# Reshaping a minibinder against a cyanobacterial protein

Our target was a putative restriction endonuclease domain-containing protein from Cyanophyceae, possibly just one domain of it: MVTTAITPPLVPPFSLEEWLLNPPDGTEWSNGQLLAKNGMTAKHGKLQARLASLWINYKNNEKVGGEVYTETPCYTINRGRCPDVAYLTPDLLAEHGDFNVLPQSFPLIAEIVSPTDKAEDIFAKANEYLSSGCAEIWLIFPESQWVIIITSDERFLFTIGEQAATQIILRGFKISIDELLA

We started from this 74-residue minibinder: MAKKKFSYSGRFIAAMRRLLEVFKDEPEIREFIKYLLKIARDYGDDPRVRHFVIRSFLILKTEKKKYLKKLRKQ

In silico complex, binder last:
Amino acid sequence: MVTTAITPPLVPPFSLEEWLLNPPDGTEWSNGQLLAKNGMTAKHGKLQARLASLWINYKNNEKVGGEVYTETPCYTINRGRCPDVAYLTPDLLAEHGDFNVLPQSFPLIAEIVSPTDKAEDIFAKANEYLSSGCAEIWLIFPESQWVIIITSDERFLFTIGEQAATQIILRGFKISIDELLA
Amino acid sequence: MAKKKFSYSGRFIAAMRRLLEVFKDEPEIREFIKYLLKIARDYGDDPRVRHFVIRSFLILKTEKKKYLKKLRKQ
Repeated sequence: MVTTAITPPLVPPFSLEEWLLNPPDGTEWSNGQLLAKNGMTAKHGKLQARLASLWINYKNNEKVGGEVYTETPCYTINRGRCPDVAYLTPDLLAEHGDFNVLPQSFPLIAEIVSPTDKAEDIFAKANEYLSSGCAEIWLIFPESQWVIIITSDERFLFTIGEQAATQIILRGFKISIDELLA
Repeated sequence: MAKKKFSYSGRFIAAMRRLLEVFKDEPEIREFIKYLLKIARDYGDDPRVRHFVIRSFLILKTEKKKYLKKLRKQ
């Protein structure tokens, strides 16, 4: 994969406020920097589409409402984020309507981890979401074949041969790791 | 009490001021926006005030979209 240099992260042309007014596609903003979300491989794109479809089908079959999004901007605490897959509960959907940038985290998020992502950054971002309105985050590591689910109270780890399940949000959804990552 | 310069970008402050024109017939919303501009000026260095101002602005942008959509249906 070739690193995409759409805006140099070392000298950002955007303040946070400017990102919030009109977020460039595929970007986040953190700690004074405009960050490109590089690394959309075929594997990443397939997994992202599959999970979004699974959550859409589940919410529709169970008639629980809400909405599933991909790569949709949200504001955390003084940062701009763009999670790979997210679910917005019916109450928050009714409250926020047709937003451009959600003024908080989505309550359920999945992040697909690239091999170039640093572990400290991944877990720091997870904590950031959980502090900003997220109740449940899925960290999916397709190369090492792990799924980590984090809530405020607990952490769950699943791998090949096991089945992952939503814990708090969209409760009742299950997926085998073999099927998710295939 | 000494007034501080805005620590926010000029484009952001301009976007906040444009909301006053959008909500010209909504006196309670207008007073809230004026309050946001005041605390952004007076306490813009406080991270909690900054967070409140930014979050409130994003909520108001959603309210603007709802408000304009309602007017177009009328």

Every structure and binding effect here was computed, and none was measured.

Let's begin with the site. On the target, one helix presented Leu16, Glu17, Leu20 and Leu21, another offered Glu95 and His96, and loops supplied Tyr75, Ile77 and the stretch from Asp98 to Pro103. The binder laid its third helix across this surface, while its Tyr8 and Phe12 rested against the target's Glu17.

A script chose the substitutions, and each trial was compared with the best design so far, the incumbent.

## Tyr8Trp + Arg55Tyr

This pair came out ahead in the prediction and became the incumbent. In the binder's opening loop, Trp8 leaned on the target's Glu17, as tyrosine had. On the third helix, Arg55 had only grazed the target's Tyr75, Pro103 and Gln104, whereas Tyr55 settled against Pro103. Aromatic rings often pair well with proline, but the trial could not apportion credit between the substitutions.

Elsewhere, the binder's Ser9 gained contact with Glu17, its Arg50 lost a salt bridge to that glutamate, and its Leu58 lost touch with the target's Val101.

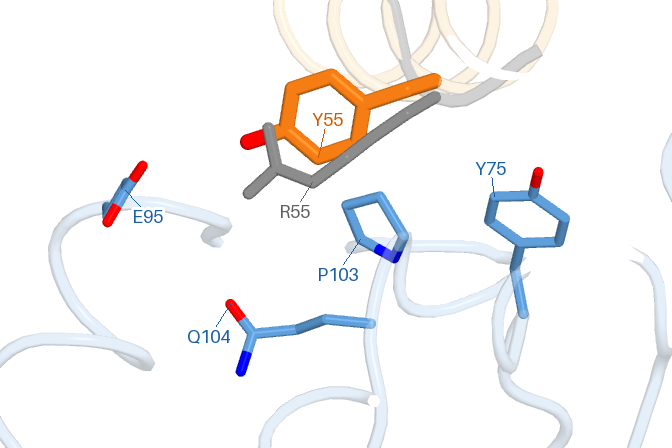
Arg55Tyr beside the target's Tyr75, Glu95, Pro103 and Gln104, with the old side chain gray, the new one orange and target residues blue. Dashes in these pictures mark polar contacts in a single prediction; the text follows the consensus of the predictions, so the two can differ.

## Tyr55Leu

Predicted binding was weaker with Tyr55Leu. Leucine lay against the target's Pro103 just as tyrosine had, so the contacts did not explain the loss. Tyr55 stayed.

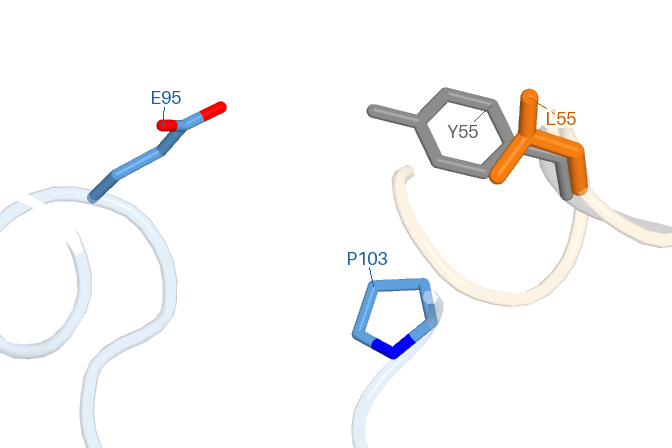
Tyr55Leu with the target's Glu95 and Pro103.

## Phe12Asn

Phe12Asn came out far behind in the prediction, with no reliable placement on the target. From the binder's first helix, the phenylalanine had covered the target's Glu17 and Leu21. A small polar amide probably could not replace that broad nonpolar face.

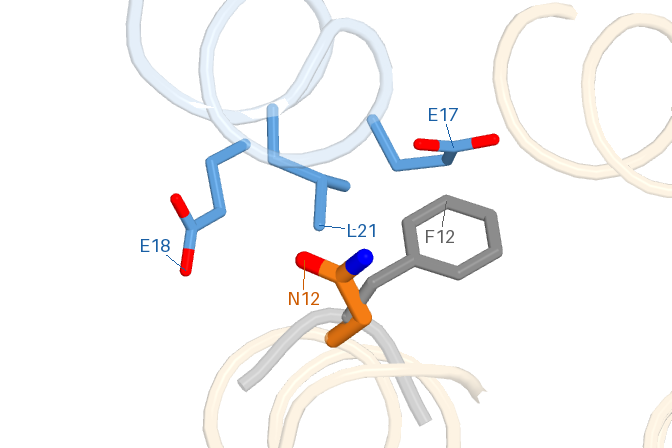
Phe12Asn near the target's Glu17, Glu18 and Leu21.

## His51Met

With His51Met, predicted binding was much weaker, and the binder's position became uncertain. This third-helix histidine had hydrogen-bonded to the target's Tyr75 while nestling against both it and Ile77. Methionine offers nonpolar bulk but no ring and little hydrogen bonding, and either shortcoming may have mattered.

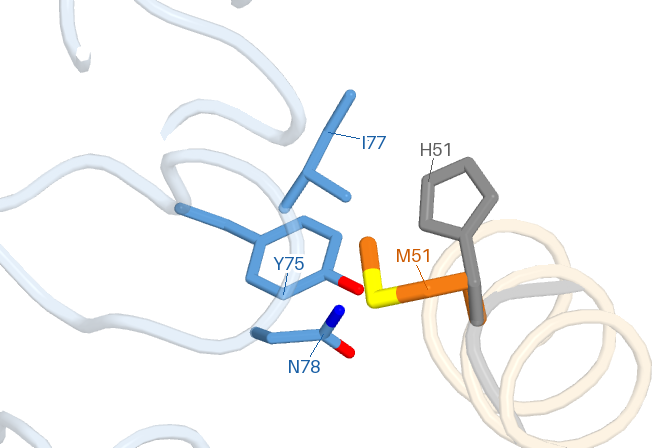
His51Met laid onto the earlier design's pose, with the target's Tyr75, Ile77 and Asn78.

## Leu58Val

Leu58Val left the design far behind in the prediction and without a dependable binding arrangement. From the middle of the interface helix, leucine had reached the target's Leu20, Tyr75 and Pro103. Valine is also hydrophobic, but it is shorter and less comfortable in a helix, so it presumably filled this space poorly.

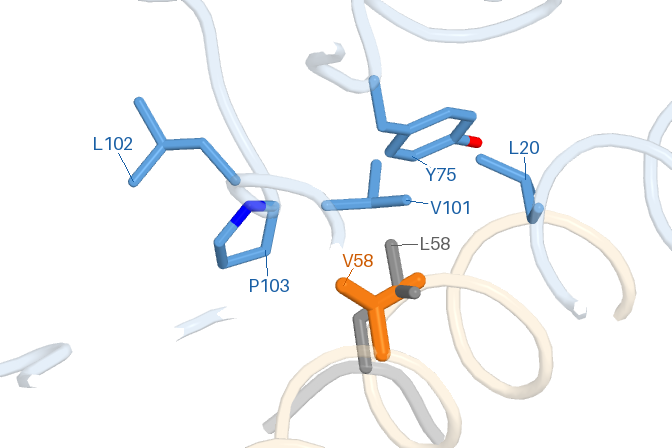
Leu58Val among the target's Leu20, Tyr75, Val101, Leu102 and Pro103.

## Ile54Leu

Predicted binding was stronger with Ile54Leu, which joined the incumbent. One helical turn before Leu58, the isoleucine had by now retained contact only with the target's Tyr75. Leucine touched Leu16, Glu17 and Leu20 as well, and the binder's Leu58 regained the target's Val101.

Notice that these side chains are isomers. Moving the branch farther from the backbone apparently gave a closer fit to this largely nonpolar patch.

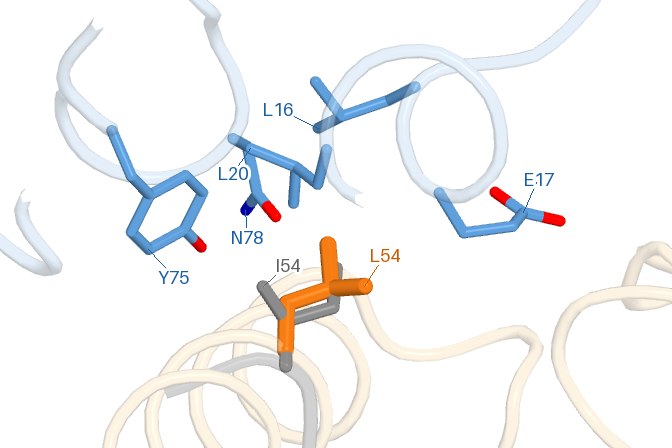
Ile54Leu with the target's Leu16, Glu17, Leu20, Tyr75 and Asn78.

## Ser9His

Ser9His came out behind in the prediction, so serine remained. This loop residue had touched the target's Glu17 and Glu18, forming a backbone-mediated hydrogen bond with the former and another hydrogen bond with the latter. Histidine kept the Glu18 interactions but lost Glu17, as did the binder's Leu54. Perhaps the larger ring kept the loop from sitting close.

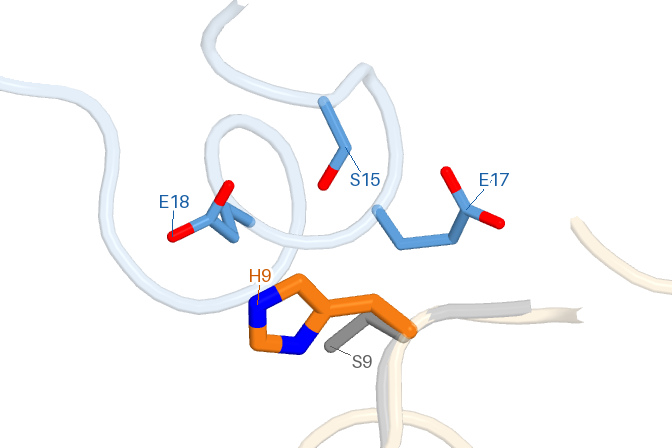
Ser9His beside the target's Ser15, Glu17 and Glu18.

## Leu54Pro

Predicted binding was much weaker for Leu54Pro, and no trustworthy pose emerged. Leucine had spanned the target's Leu16, Glu17, Leu20 and Tyr75. Proline lacks both that reach and the backbone hydrogen a helix needs, so it probably harmed the packing and the helix together.

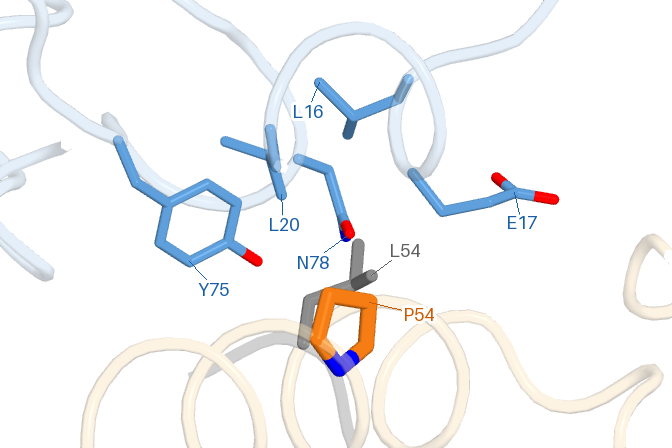
Leu54Pro laid onto the earlier design's pose, with the target's Leu16, Glu17, Leu20, Tyr75 and Asn78.

## Arg50Val

Arg50Val finished far behind in the prediction. The third-helix arginine had merely brushed the target's Asn78, and valine brushed Asn78 and Tyr75, so direct contacts offered little explanation. Losing a positive charge near an acidic target surface, or destabilizing the helix, were possible causes.

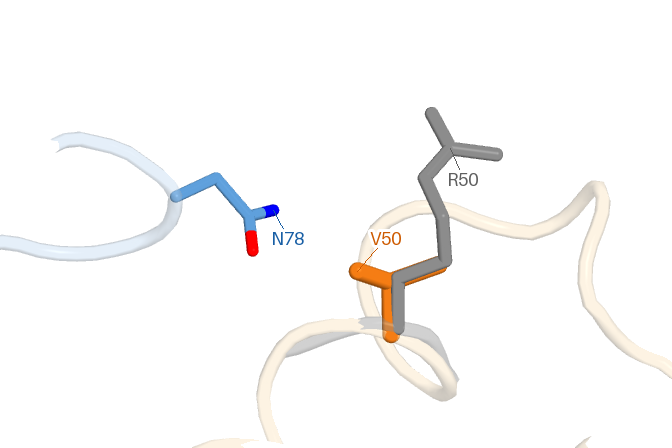
Arg50Val near the target's Asn78.

## Lys61Arg

Lys61Arg came out ahead in the prediction and was carried forward. Farther along the third helix, lysine had made only glancing contact with the target's Leu21 and Asn100. Arginine lay against Asn100 and hydrogen-bonded to the backbone of Leu20 and Leu21. The charge was unchanged, so the gain likely came from arginine's longer reach and its ability to donate hydrogen bonds to neighboring carbonyls at once.

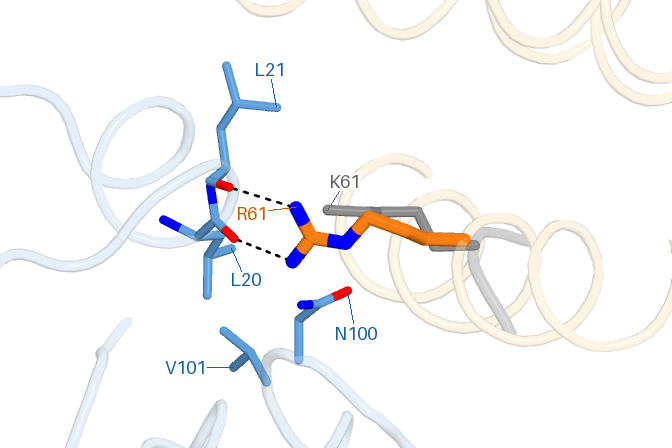
Lys61Arg with the target's Leu20, Leu21, Asn100 and Val101.

## Phe57Tyr + Thr62Val

Together, these left predicted binding essentially unchanged, and the incumbent stood. Both third-helix positions kept their partners: residue 57 against the target's Leu21, and residue 62 against His96. One gained a hydroxyl and the other lost one, each keeping a similar shape. Both may have been tolerated, although opposing effects could have cancelled.

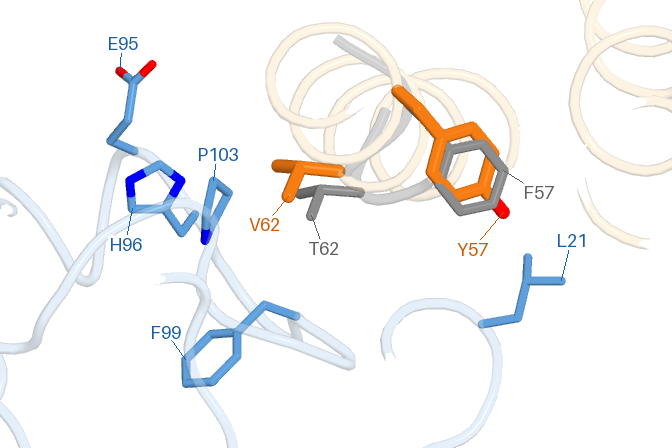
Phe57Tyr + Thr62Val with the target's Leu21, Glu95, His96, Phe99 and Pro103.

## Tyr55Arg

Restoring arginine with Tyr55Arg came out about level in the prediction, and tyrosine was retained. Where the ring had rested on the target's Pro103, arginine hydrogen-bonded to that residue's backbone and leaned on Tyr75. These interactions apparently compensated. This hinted that Trp8 mattered more in the opening pair, though the surrounding design had since changed.

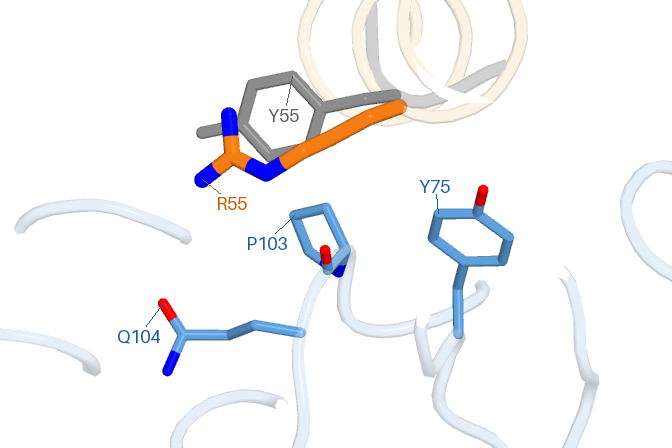
Tyr55Arg beside the target's Tyr75, Pro103 and Gln104.

## Leu54Gln

With Leu54Gln, predicted binding was far weaker. Glutamine still touched the target's Leu16 and Leu20, but lost Glu17 and traded packing against Tyr75 for a hydrogen bond. The binder's Arg11 also gained a salt bridge to the target's Glu18. Those new polar interactions seemingly could not repay the cost of placing an amide in a greasy patch.

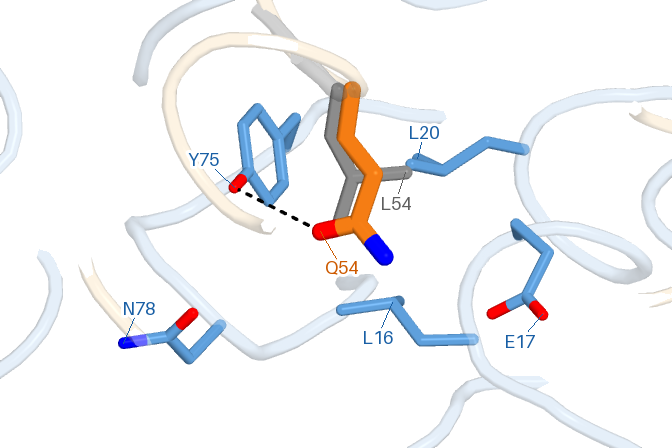
Leu54Gln with the target's Leu16, Glu17, Leu20, Tyr75 and Asn78.

## Ile59Asp

Ile59Asp fell far behind in the prediction. The isoleucine, on the third helix, had pressed against the target's Pro103, while aspartate found no consistent partner. A short, charged side chain was probably a poor match for proline's nonpolar ring.

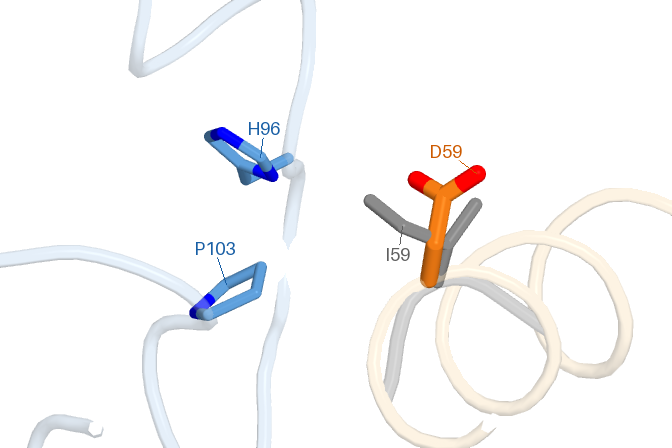
Ile59Asp near the target's His96 and Pro103.

## Leu58Lys

Leu58Lys made predicted binding much weaker and left the pose unresolved. Leucine had sat among the target's Leu20, Tyr75, Val101 and Pro103. Lysine would likely bring a charge into that hydrophobic cluster with nothing to balance it.

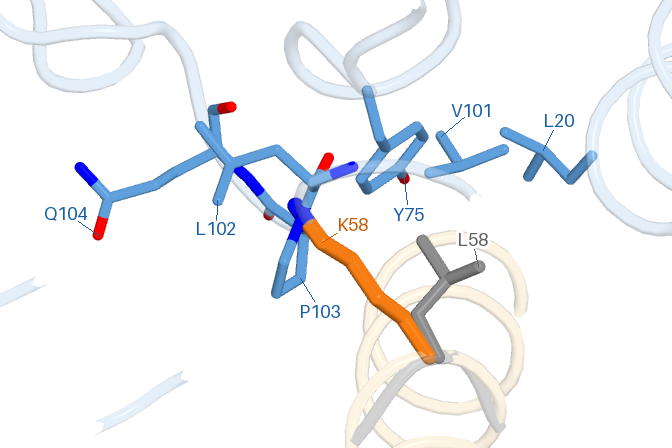
Leu58Lys laid onto the earlier design's pose, with the target's Leu20, Tyr75, Val101, Leu102, Pro103 and Gln104.

## Leu58Trp

Leu58Trp also came out far behind in the prediction, without a credible docked structure. Tryptophan was presumably too bulky for the same pocket. Taken with valine and lysine, this suggested that both shape and nonpolar character mattered here.

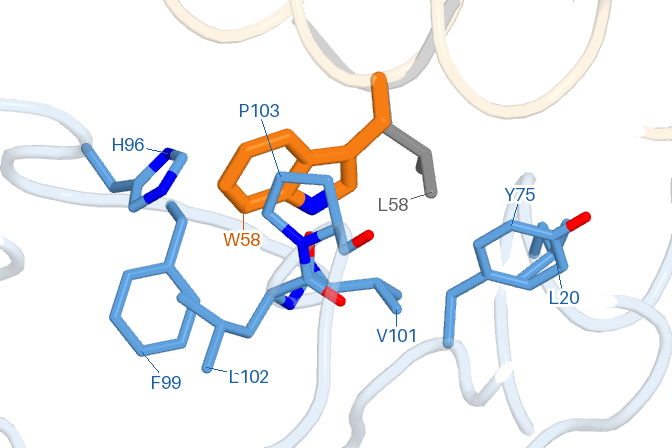
Leu58Trp laid onto the earlier design's pose, with the target's Leu20, Tyr75, His96, Phe99, Val101, Leu102 and Pro103.

## The final design

The best design carried Tyr8Trp + Ile54Leu + Arg55Tyr + Lys61Arg: MAKKKFSWSGRFIAAMRRLLEVFKDEPEIREFIKYLLKIARDYGDDPRVRHFVLYSFLILRTEKKKYLKKLRKQ

Its predicted binding was far stronger than that of the starting design, and its interface was modelled with confidence.

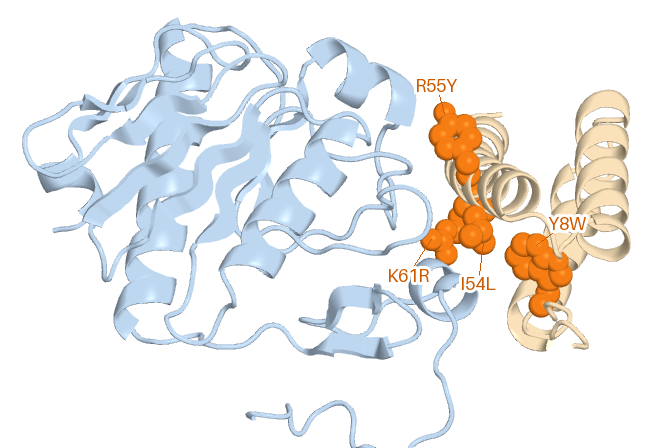
The whole final complex, with the target pale blue, the binder pale orange and side chains that differ from the start as orange spheres.

## What this target wants

So what did the predictions favor? At the center, they favored leucines at binder positions 54 and 58, filling the nonpolar surface around the target's Leu20 and Tyr75. Around these, they favored a hydrogen-bonding histidine at 51, an aromatic ring at 12 and a hydrophobic side chain at 59.

Toward the edges, they preferred a small serine at 9 beside the target's glutamates, arginine at 61 to reach the target's backbone, and arginine over valine at 50. Position 55 accepted tyrosine or arginine, while Trp8 was never tested alone.

The predictions argued against polar or charged side chains on the nonpolar patch, proline within the interface helix, and anything smaller or much larger than leucine at 58.